# Designing a nanobody against a Bacillales thioredoxin family protein

The target is a thioredoxin family protein from Bacillales, or possibly one domain of it.

Target sequence: MENINGLQQYTDLVNGKKPVVLFFSADWCSDCRFIDTFFDGIIEDYEAKFDFYKVNPDSQKEICEKANVMGIPSFVAYQDGRVIAEFISNSGKTKAEIENFLRTAEVKVIS

Starting nanobody: DVQLVESGGGLVQAGGSLRLSCAASGFTFGEKYMYWGRQAPGKGREWVSGINTDGGETAYASSVKGRFTISRDNAKNTLYLQMNNLKPEDTALYYCARDTGGSGYLSSPEYWGQGTQVTVSS

This is the structural model for those sequences.
Amino acid sequence: MENINGLQQYTDLVNGKKPVVLFFSADWCSDCRFIDTFFDGIIEDYEAKFDFYKVNPDSQKEICEKANVMGIPSFVAYQDGRVIAEFISNSGKTKAEIENFLRTAEVKVIS
Amino acid sequence: DVQLVESGGGLVQAGGSLRLSCAASGFTFGEKYMYWGRQAPGKGREWVSGINTDGGETAYASSVKGRFTISRDNAKNTLYLQMNNLKPEDTALYYCARDTGGSGYLSSPEYWGQGTQVTVSS
Repeated sequence: MENINGLQQYTDLVNGKKPVVLFFSADWCSDCRFIDTFFDGIIEDYEAKFDFYKVNPDSQKEICEKANVMGIPSFVAYQDGRVIAEFISNSGKTKAEIENFLRTAEVKVIS
Repeated sequence: DVQLVESGGGLVQAGGSLRLSCAASGFTFGEKYMYWGRQAPGKGREWVSGINTDGGETAYASSVKGRFTISRDNAKNTLYLQMNNLKPEDTALYYCARDTGGSGYLSSPEYWGQGTQVTVSS
């Protein structure tokens, strides 16, 4: 899963026709590391539907402001300039909760 | 004040077992995911295991999966790590931790204890 490198890439991804999921995460964050133990399996299950990118909140503060992300680990899904789902908090998240977020996003995807 | 106090470390032969405890105070223990980490001599901190608020979901680093079991007792504000089939490479200072719950673009340290030493001999 690739890191976003700056605001231009963020803008291009969120405006793309293929849906994208942004995972707001940092290496110092134990709640984020918890998710890392199962997230590769989630990506494998959903990669046909979504591209996945990581946003480092320490280096990408402007992206966090635009996405209205004030805590990690958080998720925001976009397609064609629209937020199609979000799961924003500063709390740990389970595999089941993240899968539910992705199902919510999937319902909103326009082919 | 948040306090995390680890105990249960010691010297053990390879193949042996230890049970670590972490007594928590100064916050609502049952509302936080809790973690074990370790630091071996000359190495950085390693995330070892995590557990959600009610214990229904657990996660492990690949190096310990199948050998270590994390658990919690929210009535006693206590976190546990059962370590079985210990190996010399498990030798480290073991500490429990929680996230601060800070904002996502502000650097916030984890709260962690002073740790308990685990030494595994051949």

The target's site includes Ser30, Asp31, Phe34, Thr37 and Lys61 in helices, and Trp28, Met70, Asn90 and Gly92 to Thr94 in loops. Numbering is sequential along each chain and follows no antibody scheme.

All structures and outcomes here are computed, not measured. Each round tests swaps in the nanobody against the working design, the best so far.

## Round 1: E57I

Q: Does E57I confer improved recognition of the target?

A: No, predicted recognition worsens sharply. Glu57 in CDR2 rests against target Thr94, but the isoleucine variant cannot be placed reliably. A branched, nonpolar side chain may suit this spot poorly.

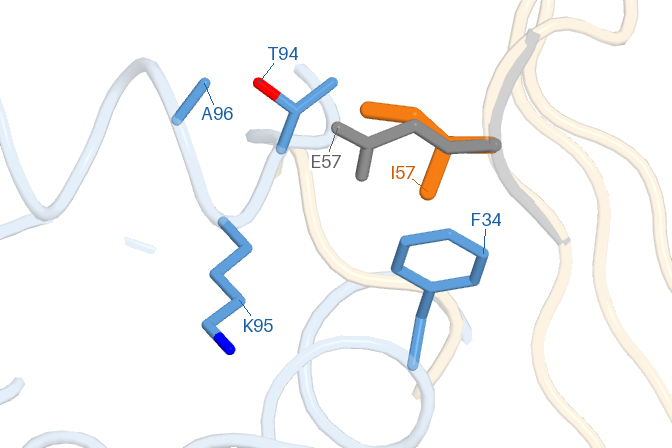
E57I laid onto the earlier pose, with the old side chain gray, the new one orange, and target Phe34, Thr94, Lys95 and Ala96 blue. The close-ups each come from a single predicted structure, whose polar contacts are dashed; the description keeps to bonds found in a majority of the models.

## Round 2: Y33F and D99N

Q: Is Y33F with D99N favourable or unfavourable for binding?

A: Favourable, as modelled, and both swaps enter the working design. In CDR1, Phe33 loses tyrosine's hydrogen bonds to the target backbone but lies against target Phe34, Gly92, Lys93 and Thr94. Binder Asn52 also gains contact with that threonine.

In CDR3, Asp99 sits close to target Asp31, another negative charge, whereas neutral Asn99 hydrogen-bonds to it. Relief of repulsion is plausible, though neither swap can be credited alone.

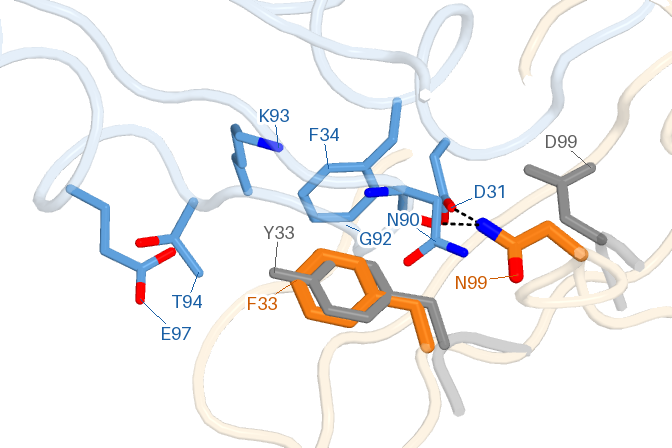
Y33F and D99N near target Asp31, Phe34 and Gly92 to Thr94.

## Round 3: L106R

Q: Can the L106R variant out-bind the working design?

A: Yes, it is predicted to, and the swap is kept. Leu106 in CDR3 leans on target Lys61, while Arg106 puts a positive charge near that lysine. Like charges normally repel, so the contacts do not explain the gain.

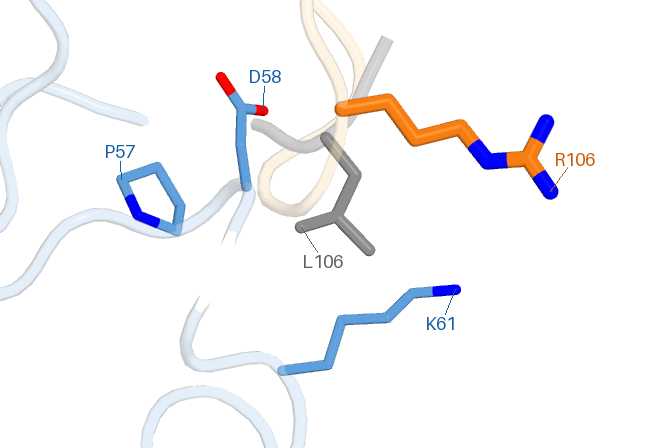
L106R beside target Pro57, Asp58 and Lys61.

## Round 4: S107Y

Q: Does S107Y improve recognition of the target?

A: No, computed recognition is far worse. Ser107 in CDR3 touches target Trp28 and hydrogen-bonds to target Asp58. Tyr107 finds no lasting contact and the nanobody sits differently, suggesting that the ring is too large for the original fit.

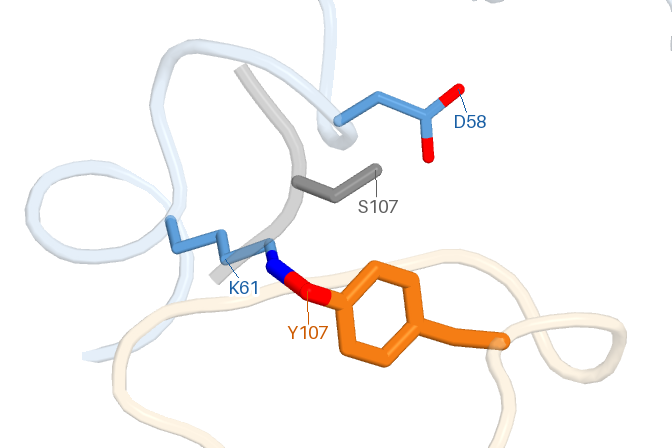
S107Y near target Asp58 and Lys61, with the old binder laid onto the new pose.

## Round 5: S103P

Q: Is S103P favourable or unfavourable for binding?

A: Strongly unfavourable in the prediction. Ser103 in CDR3 only grazes target Met70, yet proline leaves no dependable model of the complex. Its ring restricts the backbone and may prevent a loop shape the interface needs.

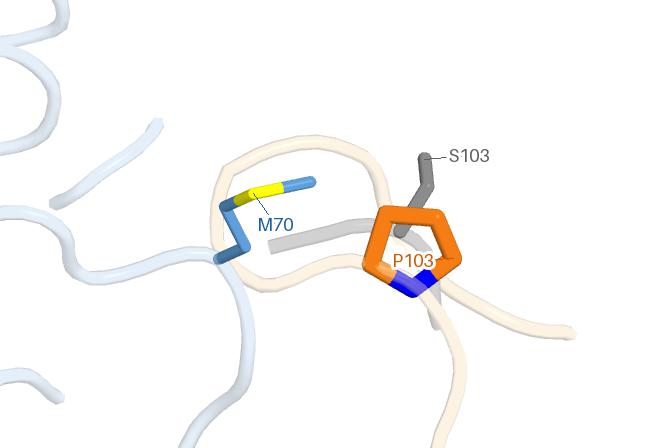
S103P beside target Met70.

## Round 6: T53R

Q: Can the T53R variant out-bind the working design?

A: No, it is predicted to fall short. Thr53 in CDR2 has no consistent partner on the target, whereas Arg53 hydrogen-bonds to the backbone of target Gly92. That added bond leaves the decline unexplained.

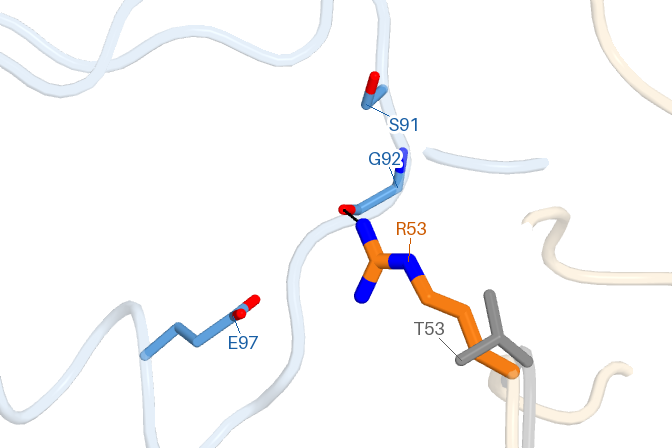
T53R near target Ser91, Gly92 and Glu97.

## Round 7: A59Y

Q: Does A59Y confer better recognition?

A: No, modelled recognition worsens. Ala59 in CDR2 sits against target Phe34 and Thr37. Tyr59 keeps both and reaches target Phe38, while binder Glu57 gains contacts with target Lys95 and Ala96. The ring may crowd this helix, but the contacts show no clear cause.

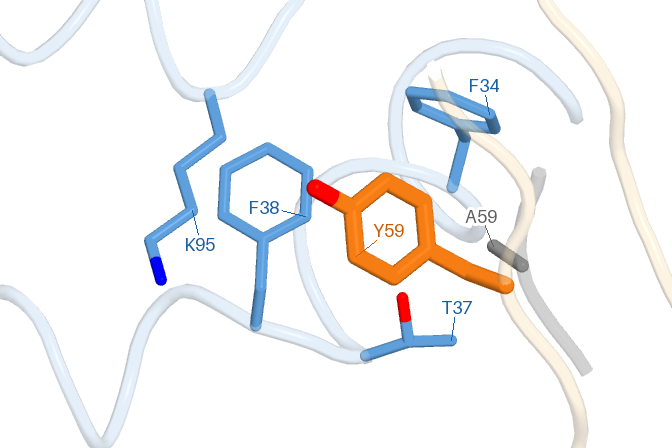
A59Y with target Phe34, Thr37, Phe38 and Lys95.

## Round 8: Y105F

Q: Is Y105F favourable or unfavourable for binding?

A: Neither; it looks neutral in the model, and Tyr105 stays. This CDR3 tyrosine covers target Cys64, Glu65 and Val69, while phenylalanine meets target Cys64 and Met70. Binder Glu57 also gains a hydrogen bond to the backbone of target Ala96. The tyrosine's hydroxyl appears dispensable.

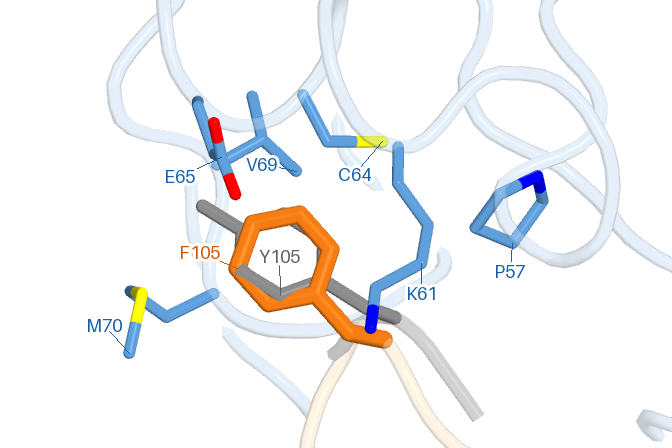
Y105F among target Cys64, Glu65, Val69 and Met70.

## Round 9: S108T

Q: Can the S108T variant out-bind the working design?

A: No, the prediction is a tie, so Ser108 remains in CDR3. Serine and threonine both just brush target Trp28, and the extra methyl group seems to add nothing.

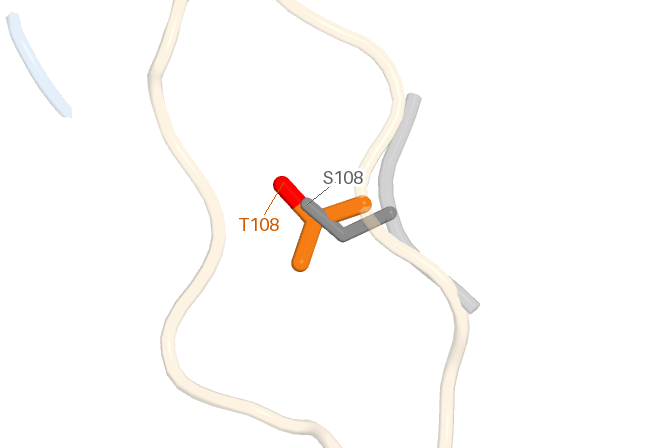
S108T, with no target residue close enough to be drawn.

## Round 10: E110D

Q: Does E110D improve recognition of the target?

A: No, predicted recognition worsens. Glu110 in CDR3 presses against target Ser30 and hydrogen-bonds to its side chain and backbone. Asp110 keeps the bonds but loses the packing, probably because it is one carbon shorter.

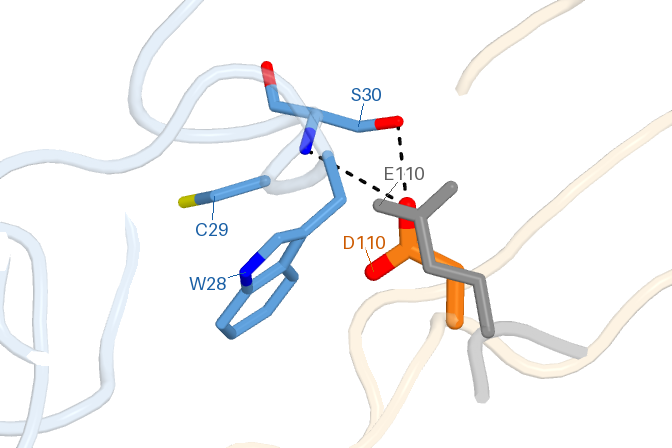
E110D beside target Trp28, Cys29 and Ser30.

## Round 11: E57M

Q: Is E57M favourable or unfavourable for binding?

A: Unfavourable, as computed. Glu57 in CDR2 now touches target Thr94 and hydrogen-bonds to the backbone of target Lys95. Met57 spreads across target Phe34, Phe38, Thr94 and Lys95 without that bond, and binder Tyr105 loses target Val69. Together with E57I, this suggests the position prefers a polar tip.

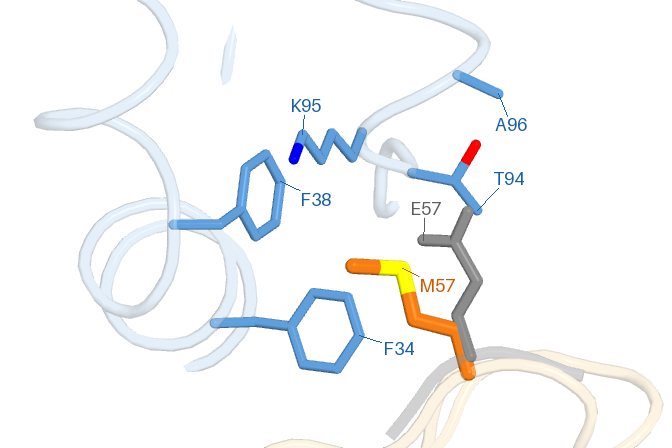
E57M among target Phe34, Phe38, Thr94 and Lys95.

## Round 12: S103T

Q: Can the S103T variant out-bind the working design?

A: No, it ties in the model, and Ser103 is retained. Threonine skims target Gly71 as well as Met70, while binder Tyr105 loses target Val69. Unlike proline, threonine keeps the backbone NH and much of its freedom, which may explain why CDR3 tolerates it.

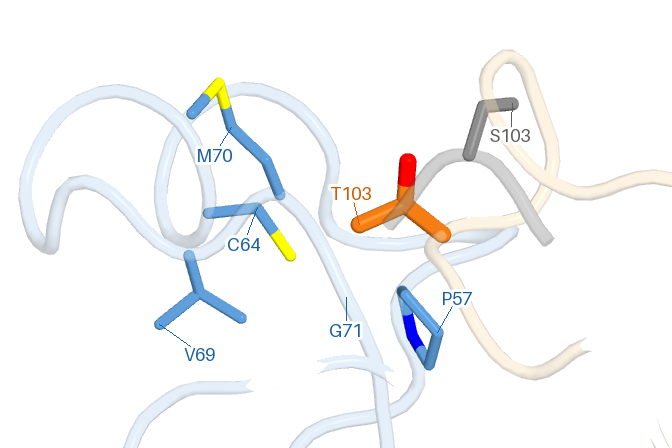
S103T near target Val69, Met70 and Gly71, with the old binder laid onto the new pose.

## Round 13: P109G

Q: Does P109G confer improved recognition?

A: Yes, predicted recognition improves, and the swap joins the working design. Pro109 in CDR3 makes no stable target contact. Gly109 lightly touches target Trp28, while binder Asn99 loses its packing against target Asp31. These small changes hardly explain the gain; a more flexible loop may settle better.

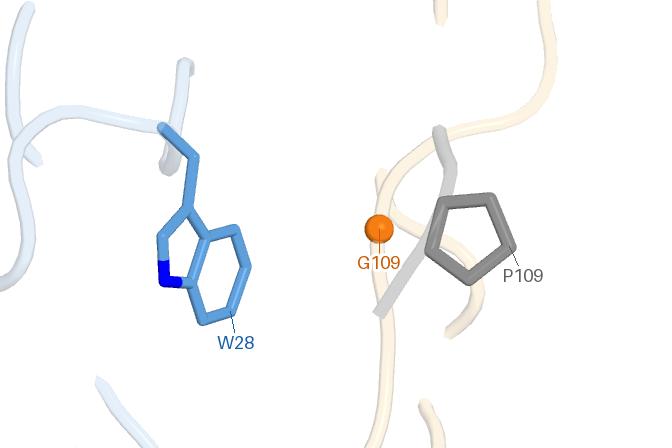
P109G beside target Trp28.

## Round 14: G50L

Q: Is G50L favourable or unfavourable for binding?

A: It is predicted to be highly unfavourable. Gly50 in CDR2 lies just within reach of target Phe34, and with leucine no trustworthy arrangement emerges. There is probably no room for a bulky side chain.

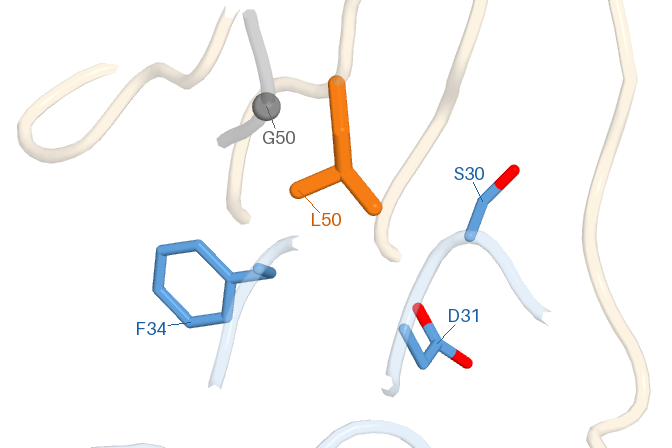
G50L near target Ser30, Asp31 and Phe34.

## Round 15: F33Y and Y105R

Q: Can the variant with F33Y and Y105R out-bind the working design?

A: No, its modelled binding falls short. Restoring Tyr33 in CDR1 keeps contact with target Phe34 and Gly92 but loses Lys93 and Thr94. In CDR3, Arg105 gives up tyrosine's packing against target Lys61, Cys64 and Glu65 for a glancing touch on Met70. Either loss could be responsible.

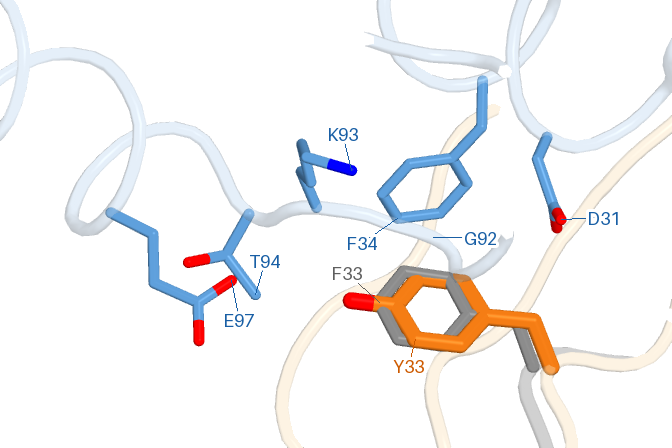
F33Y with target Phe34, Gly92, Lys93 and Thr94.

## Round 16: F33H and A59S

Q: Do F33H and A59S together improve recognition?

A: No, computed recognition worsens greatly. His33 in CDR1 retains target Gly92 and Lys93 but loses Phe34 and Thr94. Ser59 in CDR2 keeps alanine's contacts and adds a hydrogen bond to target Thr37.

Elsewhere in the binder, Asn52 and Glu57 gain contacts, while Trp47 loses its bond to the backbone of target Ser30. The smaller, more polar histidine ring may cover target Phe34 poorly, but the swaps' effects cannot be separated.

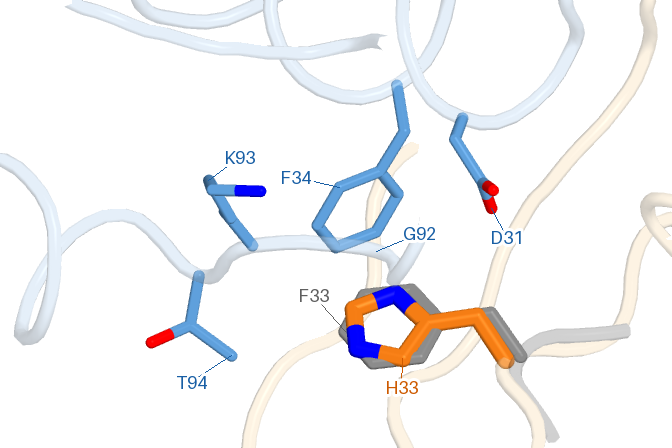
F33H near target Phe34, Gly92, Lys93 and Thr94.

## Round 17: Y35L and S108L

Q: Is Y35L with S108L favourable or unfavourable for binding?

A: Very unfavourable, by prediction. Tyr35 in CDR1 nestles against target Ser30, Asp31 and Phe34 and hydrogen-bonds to the aspartate, while Ser108 in CDR3 now rests on target Trp28. The variant's placement is too uncertain to assign contacts. Leucine side chains cannot hydrogen-bond, and either swap could spoil the fit.

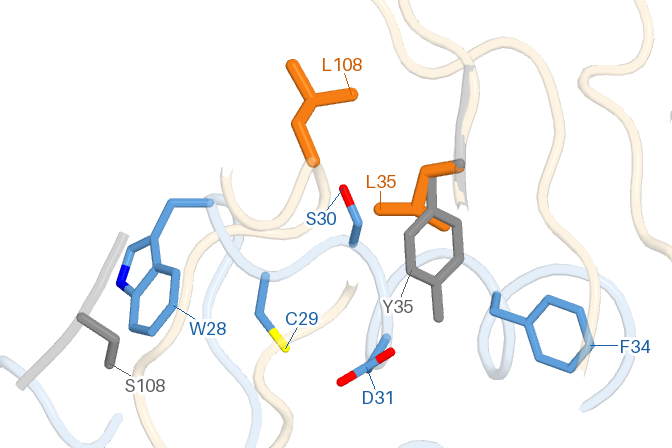
Y35L and S108L laid onto the earlier pose, near target Trp28, Ser30, Asp31 and Phe34.

## What this target wants from a binder

The best design carries Y33F, D99N, L106R and P109G. It is predicted to bind far better than the start, with a confidently modelled interface.

Final sequence: DVQLVESGGGLVQAGGSLRLSCAASGFTFGEKFMYWGRQAPGKGREWVSGINTDGGETAYASSVKGRFTISRDNAKNTLYLQMNNLKPEDTALYYCARNTGGSGYRSSGEYWGQGTQVTVSS

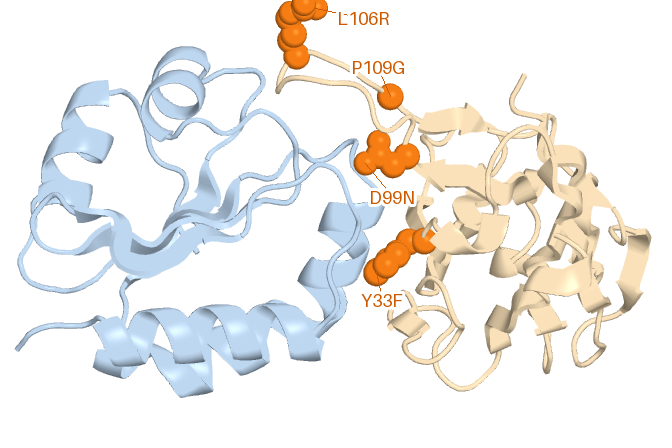
The final complex, with the target pale blue, the binder pale orange and the changed side chains as orange spheres.

Around target Phe34, the predictions favour the binder's aromatic Phe33, Tyr35 and framework Trp47, with small Gly50 and Ala59 alongside. They favour polar partners nearby: neutral Asn99 for target Asp31 (tested only with Phe33), long Glu110 for target Ser30, and Glu57 for the backbone of target Lys95.

In CDR3, the backbones of Gly101 and Gly102 bond to target Asn90, and that of Gly104 to target Met70. The models accept either Tyr or Phe at binder position 105, and prefer arginine at 106, small serine at 107 and flexible glycine at 109.

They disfavour bulk at binder positions 50, 53, 59 and 107, nonpolar residues at 57, proline at 103 and a shorter acid at 110, even where the swap adds contacts.